# Fitting a nanobody to a DUF4174 protein

The surface this nanobody covers is a stretch of beta strands and adjoining loops, where hydrophobic side chains lie among polar and charged ones. It belongs to the target, a DUF4174 domain-containing protein from Alphaproteobacteria.

Target: MLGLAAVVAGPVLAQKTAPQGWLLQEQVMSGINDLTLAWYAPGSGDVLAAFNCQKGYSDVVFTAYTDRPKAGTKAAKLALKNGMQHVVMEAISGDMHGRYSVGGITSFQSELVDLLKGPFTILVDGVEVGRFSTTTAQKEFDRIIAACPPRAARN

Starting nanobody: QVQLVETGGGLVQAGGSLRLSCAASGRTISTYSMAWFRQAPGTEREFVALINPDGSTLYADSVKGRFVISRDNDKNMAYLQMNSLKSEDTAIYYCGADKSSDVLRWWRGPDIDYWGQGTQVTVSS

The two are predicted to dock like this:
């Protein structure tokens, strides 16, 4: 009767643990190898930030999920910043499951890669909306960066 | 239900221009985000451009500065003006519509509400 042991260590107990911190999901979607590296808030399990790319393509989607700003303005810029680096992208705001989202397209060029080696701040139109660190997820960041190299310069 | 029909595809020489149209029917698209995707032979569908109901736009890096997405809600239309065309722009172009404006949902693509059947664009060198 493994039912009692399964209750203690079974899949139901594993499913009760909400994801937290940076988690990398790689899956094939319609023939595309999709990589999503998302930050899950401790406790709630809400995604607060995500990087997404499709293996072999240079475009990287970055999305932040944050509190809705005062009405009447739409987001135009999304940035990631630390003491040395300031990566800016054009942004578009949206709604996802009742939550305000701000997303943009960037690439894993050297400035962004260097920024992702440590702590960084997310800015929406210059206003800080979150702080994150990569120190517990360096392998995951290395994997998504390697999967989606930036576009080579054209001659 | 919304039905989307793309038109305006064709053969064009490199450096040329085309304007694609996406005609929507069944209901007004004024509250929908609209997007263009493309698929070249032997590849998967890739994001090209997105326009929200408020007119905000986002472009894939490969088309930024060359392509312009627009909409005309009174005519229930979305458009893609394609300039400075390159051979790598050769693809079937698809119009999509969805109530969500979330970039990640659009980027990943497969679960958005409505798709058109596509129009072929061929760029000769």
């Amino acid at each position: 009767m493994l039912g009692l042991a399964a209750v203690v260590a079974g899949p139901v107990l594993a499913q009760k643990t909400a994801p937290q911190g940076w988690l990398l999901q790689e899956q094939v979607m319609s023939g595309i190898n999709d990589l999503t590296l998302a930050w899950y808030a401790p406790g709630s399990g809400d995604v607060l930030a995500a990087f997404n790319c499709q293996k072999g393509y240079s475009d990287v989607v970055f999305t932040a999920y944050t509190d809705r700003p005062k009405a009447g303005t739409k987001a135009a810029k999304l940035a990631l910043k630390n003491g040395m680096q300031h990566v800016v992208m054009e942004a578009i705001s949206g709604d996802m499951h009742g939550r305000y989202s701000v997303g943009g397209i960037t690439s894993f060029q050297s400035e962004l890669v260097d920024l992702l080696k440590g702590p960084f701040t997310i800015l929406v139109d210059g206003v800080e909306v979150g702080r994150f660190s990569t120190t517990t997820a360096q392998k995951e960041f290395d994997r998504i960066i390697a999967a989606c190299p930036p576009r080579a310069a054209r001659n | 239900q919304v039905q989307l029909v793309e038109t305006g595809g064709g053969l064009v020489q490199a450096g040329g221009s085309l304007r694609l149209s996406c005609a929507a029917s069944g209901r007004t698209i004024s509250t929908y985000s609209m997007a263009w995707f493309r698929q070249a032979p032997g590849t998967e569908r890739e994001f090209v451009a997105l326009i929200n109901p408020d007119g905000s736009t986002l472009y894939a890096d490969s088309v930024k500065g060359r392509f312009v997405i627009s909409r005309d809600n009174d005519k229930n239309m979305a458009y893609l003006q394609m300039n400075s065309l390159k051979s790598e722009d050769t693809a079937i172009y698809y119009c999509g519509a969805d109530k969500s404006s979330d970039v990640l949902r659009w980027w990943r693509g497969p679960d958005i509400d409505y798709w058109g059947q596509g129009t072929q664009v061929t760029v000769s060198s």

Every structure and outcome here reflects a computed prediction of the interface rather than a measurement. Numbering is sequential along each chain, not by an antibody scheme. Each round mutates the running best, initially the starting nanobody.

## Round 1: asparagine 52 to methionine, aspartate 102 to serine, tryptophan 107 to arginine

Q: In the binder's CDR2, Asn52 contacts target Ile92 and Ser93. In CDR3, Asp102 contacts target Tyr65, Met96 and Ser101, and Trp107 covers target Asn52, Asp59, Val61 and Ile105. How does replacing all three fare?

A: It ranks worse and is dropped. Met52 still reaches target Ile92, but Ser102 has no lasting contact, and Arg107 gains target Gln54 while losing Asn52 and Ile105. No single mutation can be blamed.

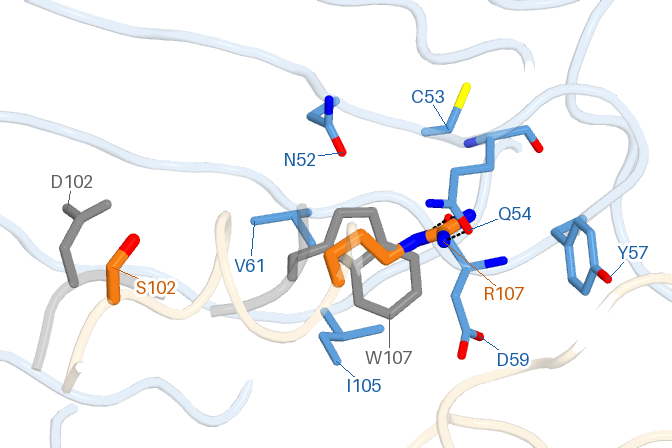
Tryptophan 107 to arginine and aspartate 102 to serine, with old side chains gray, new ones orange, and target residues including Gln54 and Val61 blue. Each close-up shows one of several predicted models, with close polar atoms joined by dashes; only those that persist from model to model count as bonds in the text.

## Round 2: tyrosine 59 to arginine, aspartate 102 to asparagine, arginine 108 to glycine

Q: Binder Tyr59 (CDR2) grazes target Ile105, Asp102 hydrogen-bonds to target Tyr65 and Ser101, and Arg108 (CDR3) pairs with target Asp34. What does rearranging these charges do?

A: Predicted binding hardly changes, and the running best stays. In a shifted pose, Arg59 forms a salt bridge with target Glu90, Gly108 loses the old bridge, and Asn102 keeps only target Met96. Gains and losses may cancel.

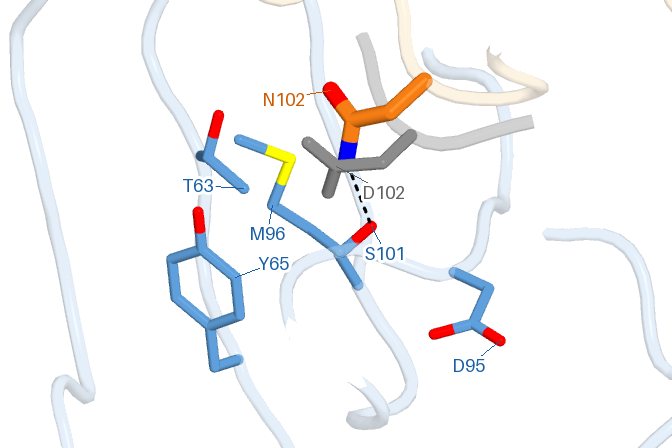
Aspartate 102 to asparagine, with target Tyr65, Met96 and Ser101.

## Round 3: serine 101 to glutamate

Q: Binder Ser101, in CDR3, only brushes target Ser93, Gly94 and Asp95. What does a longer, acidic side chain do?

A: It is predicted to improve binding and is carried forward. Glu101 forms a salt bridge with target Lys74, which probably helps outweigh the hydrogen bonds lost nearby.

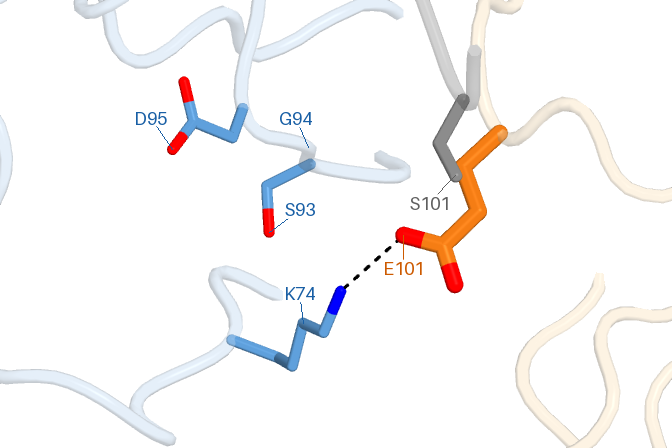
Serine 101 to glutamate, with target Lys74 and Asp95.

## Round 4: tryptophan 107 to arginine

Q: Binder Trp107 lies against target Asn52, Cys53, Gln54, Asp59 and Val61. How does arginine fare on its own?

A: The variant is predicted to bind more weakly, so tryptophan stays. Arg107 hydrogen-bonds to target Asn52, Gln54 and Asp59 but covers less of the patch. Polar bonds apparently cannot replace a broad ring here.

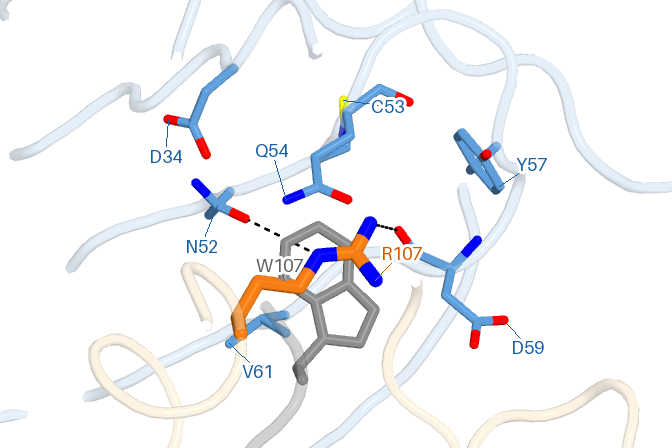
Tryptophan 107 to arginine, with target Asn52, Gln54 and Val61.

## Round 5: leucine 50 to tyrosine, tyrosine 59 to tryptophan, glutamate 101 to threonine

Q: Binder Leu50 (CDR2) rests on target Ile92, Tyr59 skims target Ile105, and Glu101 pairs with target Lys74. What follows from changing them together?

A: The set is expected to hurt and is discarded. Tyr50 and Trp59 add no contacts, while Thr101 loses the salt bridge, a plausible cause that this round does not isolate.

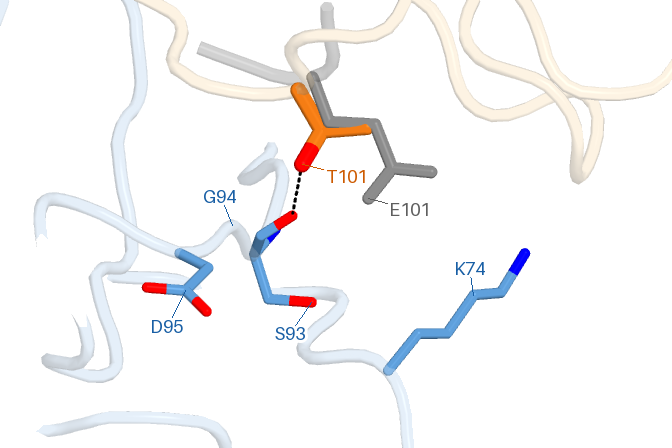
Glutamate 101 to threonine, with target Lys74 and Gly94.

## Round 6: proline 110 to phenylalanine

Q: Binder Pro110, in CDR3, has no stable target contact in the running best. What does an aromatic ring change?

A: It ranks better and is kept. The pose shifts, and Phe110 settles against target Met29 and Asp34. Methionine's flexible, nonpolar side chain suits aromatic rings, which may explain the gain.

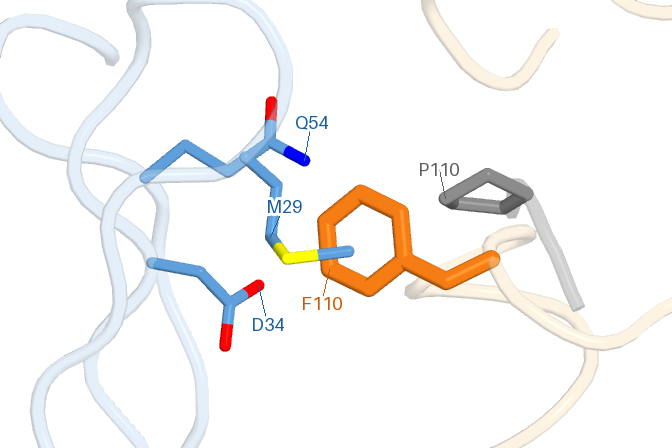
Proline 110 to phenylalanine near target Met29 and Asp34, with the old binder overlaid on the new pose.

## Round 7: leucine 58 to valine, glutamate 101 to asparagine, leucine 104 to tyrosine

Q: Binder Leu58 (CDR2) touches target Ile92 and Ile105, Glu101 now meets target Gly94 and Asp95, and Leu104 (CDR3) touches target Asn52. How does this combination rank?

A: Far worse, and it is dropped. No reliable binding pose emerges, so contacts cannot show which mutation is responsible.

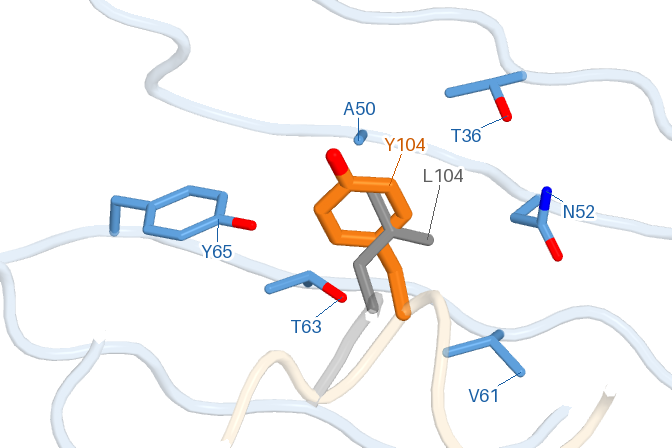
Leucine 104 to tyrosine, with target Asn52 and Val61.

## Round 8: leucine 58 to tyrosine

Q: Binder Leu58 sits against target Ile92 and Ile105. What happens with tyrosine there?

A: It is predicted to impair binding severely, so leucine stays. The binder can no longer be placed with confidence. The site probably favors a compact aliphatic side chain over a long ring with a polar tip.

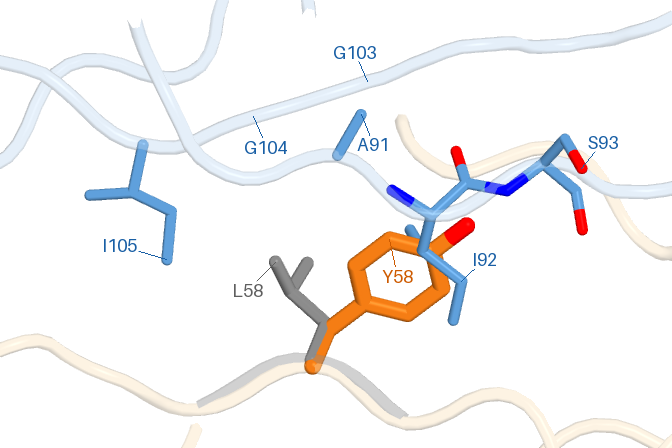
Leucine 58 to tyrosine, overlaid on the earlier pose, with target Ile92 and Ile105.

## Round 9: leucine 50 to tryptophan

Q: Binder Leu50 leans on target Ile92. What does extra bulk do?

A: The design ranks worse and is set aside. Trp50 still touches only target Ile92, and binder Glu101 loses its packing against target Asp95. The ring may disturb the fit without finding a new partner.

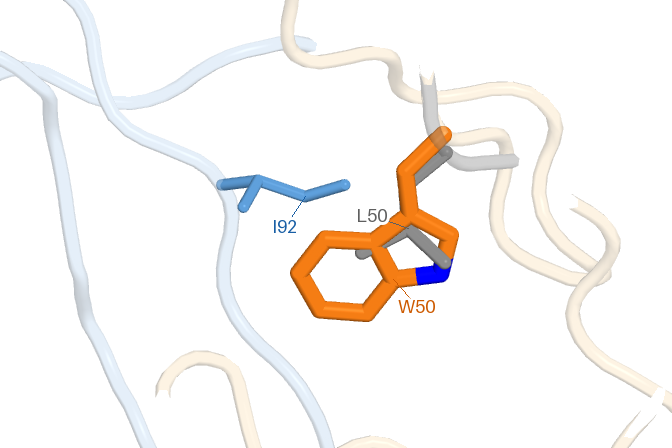
Leucine 50 to tryptophan, with target Ile92.

## Round 10: tryptophan 107 to asparagine

Q: Binder Trp107 spans target Asn52, Asp59, Val61 and Ile105. How does a small amide compare?

A: It is predicted to bind far more weakly and is not kept. Asn107 retains only target Val61 and adds a backbone hydrogen bond to target Gln54. As in round 4, the ring's broad surface appears to matter.

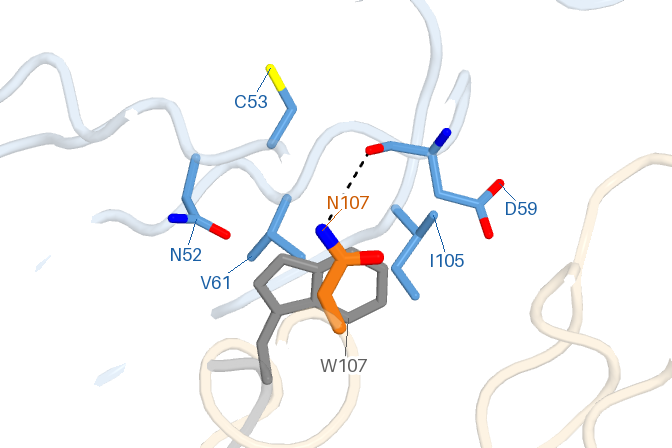
Tryptophan 107 to asparagine, with target Asp59, Val61 and Ile105.

## Round 11: asparagine 52 to tyrosine, aspartate 102 to tryptophan, valine 103 to serine

Q: Binder Asn52 hydrogen-bonds to the backbone of target Ser93, Asp102 bonds to target Tyr65 and Ser101, and Val103 (CDR3) touches target Ile92, Ser101 and Gly103. What do two rings and a serine do?

A: They are expected to hurt badly and are discarded. With no dependable pose, the cause is unclear, though crowding or lost hydrophobic contact could contribute.

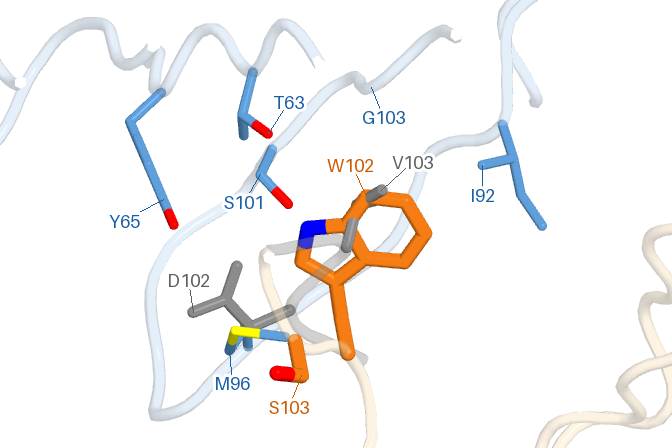
Aspartate 102 to tryptophan and valine 103 to serine, with target Tyr65, Ile92 and Met96.

## Round 12: aspartate 102 to histidine

Q: Besides its hydrogen bonds, binder Asp102 nestles against target Tyr65 and Met96. How does histidine fare?

A: It ranks far worse, and aspartate stays. The pose is too uncertain to read. Since neutral asparagine was tolerated within round 2's combination, size may matter more than lost charge.

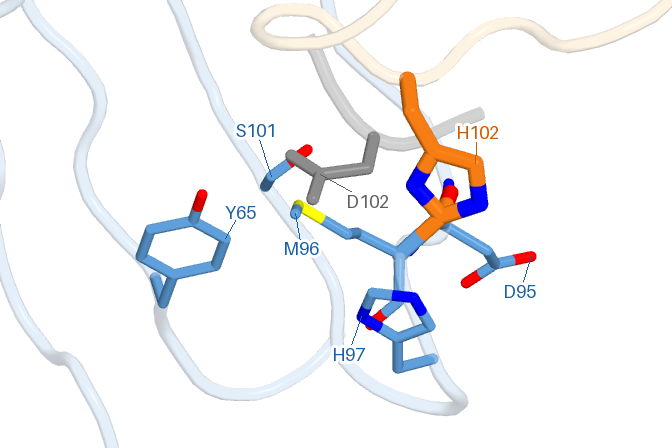
Aspartate 102 to histidine, with target Tyr65, Met96 and Ser101.

## Round 13: phenylalanine 110 to tryptophan

Q: Binder Phe110 touches target Met29 and Asp34. What does a larger ring do?

A: It is predicted to impair binding and is dropped. Trp110 keeps both partners and adds target Gln27, but binder Glu101 and Asp102 lose contacts with target Asp95 and Tyr65. The bulk may displace the rest of CDR3.

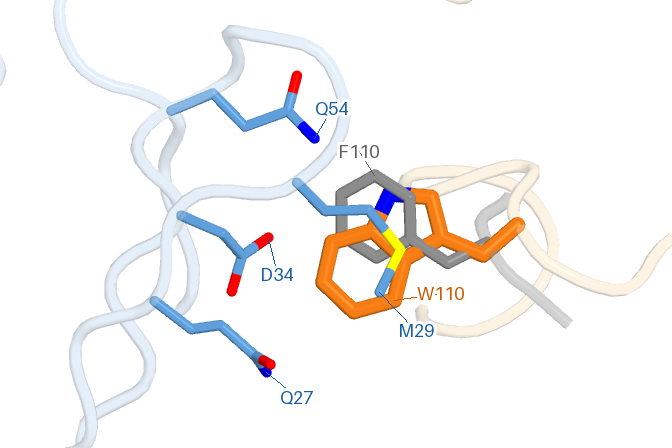
Phenylalanine 110 to tryptophan, with target Gln27, Met29 and Asp34.

## Round 14: asparagine 52 to aspartate, leucine 58 to histidine, phenylalanine 110 to isoleucine

Q: Binder Asn52 bonds to target Ser93, Leu58 meets target Ile92 and Ile105, and Phe110 meets target Met29 and Asp34. What is the joint effect?

A: Much weaker binding is predicted, with no trustworthy pose, and the running best stays. Round 8 makes the loss of Leu58 a suspect, but the mutations cannot be separated.

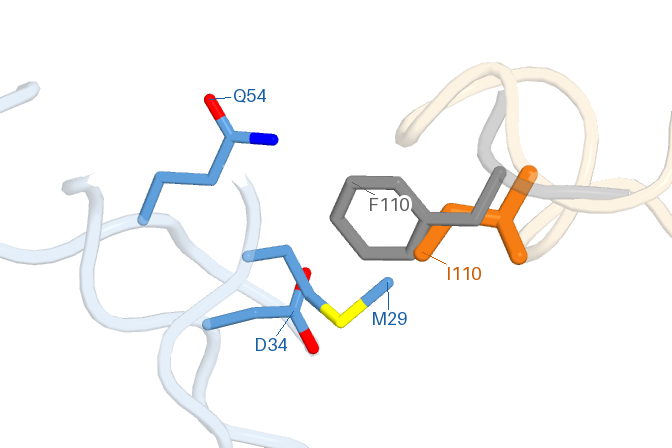
Phenylalanine 110 to isoleucine, overlaid on the earlier pose, with target Met29 and Asp34.

## Round 15: glutamate 101 to lysine

Q: Binder Glu101 lies along target Gly94 and Asp95, hydrogen-bonding to the latter's backbone. What does reversing its charge do?

A: The reversal ranks far worse and is rejected. Lys101 merely grazes target Ile92, and binder Asp102 loses target Tyr65. Repulsion from nearby target Lys74 is a likely reason.

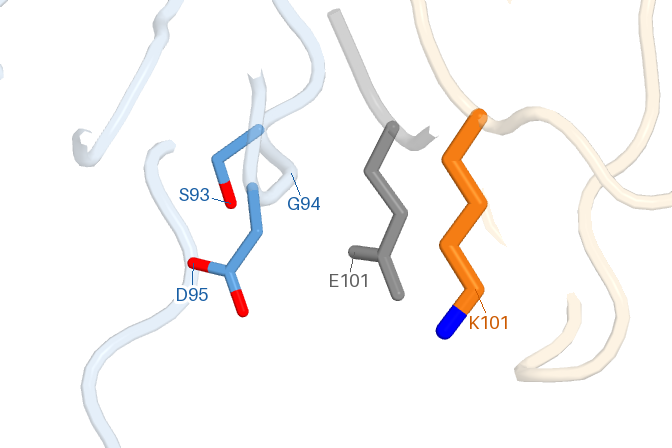
Glutamate 101 to lysine, with target Ser93, Gly94 and Asp95.

## Round 16: serine 56 to asparagine, glutamate 101 to aspartate, phenylalanine 110 to tyrosine

Q: Binder Ser56 (CDR2) brushes target Lys74, Ile92 and Ser93, Glu101 touches target Gly94 and Asp95, and Phe110 touches target Met29 and Asp34. How do these replacements fare?

A: The design is predicted to bind more tightly, and all three are carried forward. In a shifted pose, Asn56 rests on target Ile92, Asp101 forms a salt bridge with target Lys74, and Tyr110 keeps target Met29. Binder Leu58 also gains target Glu90 and Gly104. The charge pair and added packing may both contribute, but no mutation earns sole credit.

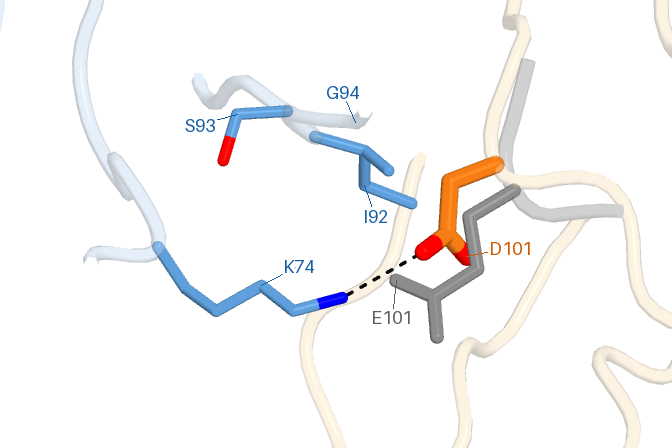
Glutamate 101 to aspartate near target Lys74 and Gly94, with the old binder overlaid on the new pose.

## Round 17: leucine 104 to threonine

Q: Binder Leu104 now touches target Asn52 and Val61. What does a shorter, more polar side chain do?

A: It is expected to hurt, so leucine stays. Thr104 scarcely reaches either partner, suggesting that this spot needs leucine's nonpolar length.

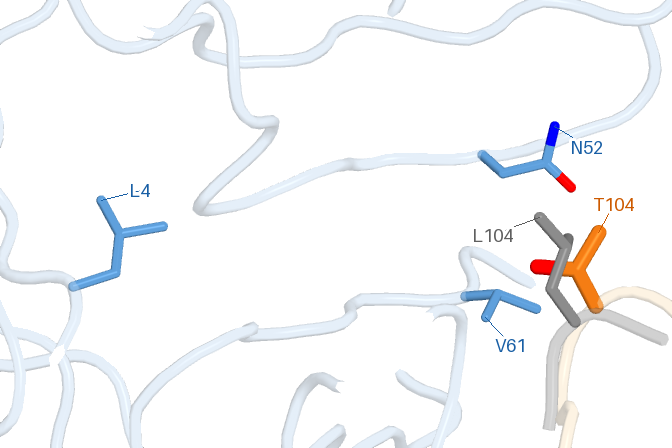
Leucine 104 to threonine, with target Asn52 and Val61.

## Round 18: arginine 108 to tyrosine

Q: Binder Arg108 lies on target Met29 and forms a salt bridge with target Asp34. How does tyrosine compare?

A: It ranks about the same, and arginine stays. Tyr108 rests against target Asp34 and hydrogen-bonds to it, perhaps offsetting the lost bridge.

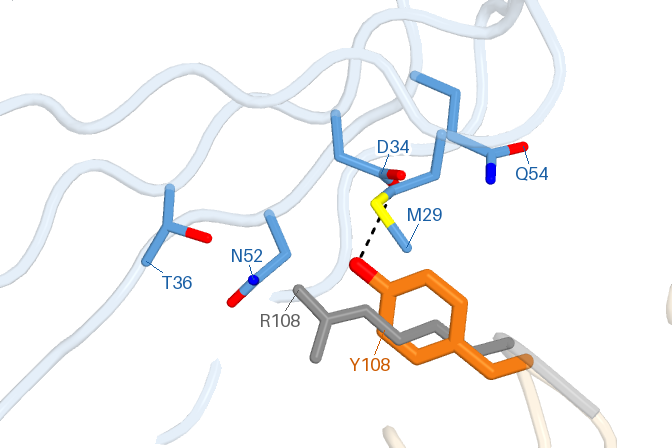
Arginine 108 to tyrosine, with target Met29 and Asp34.

## The overall best design

The round 16 design ranks far better than the start, and its interface is confidently predicted. It carries serine 56 to asparagine, serine 101 to aspartate and proline 110 to tyrosine.

Final nanobody: QVQLVETGGGLVQAGGSLRLSCAASGRTISTYSMAWFRQAPGTEREFVALINPDGNTLYADSVKGRFVISRDNDKNMAYLQMNSLKSEDTAIYYCGADKSDDVLRWWRGYDIDYWGQGTQVTVSS

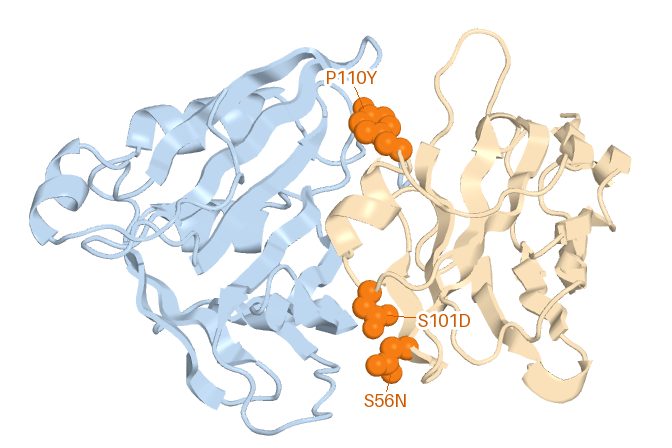
The final complex, with the target pale blue, the binder pale orange, and side chains that differ from the start as orange spheres.

## What this target wants from a binder

The predictions favor closely fitted hydrophobic contacts. Binder Leu50, Leu58 and Val103 gather around target Ile92, while binder Leu104 and Trp107 cover target Val61. Single mutations support leucine at 50, 58 and 104, and tryptophan at 107.

Around this core, they favor an acidic residue at binder position 101, near target Lys74, and phenylalanine or tyrosine at 110, against target Met29. Binder position 108 can meet target Asp34 with either arginine or tyrosine.

On the binder, the predictions argue against lysine at 101, tryptophan at 50 or 110, rings at 58 or 102, and small polar residues at 104 or 107. An added contact is not enough when it costs packing elsewhere.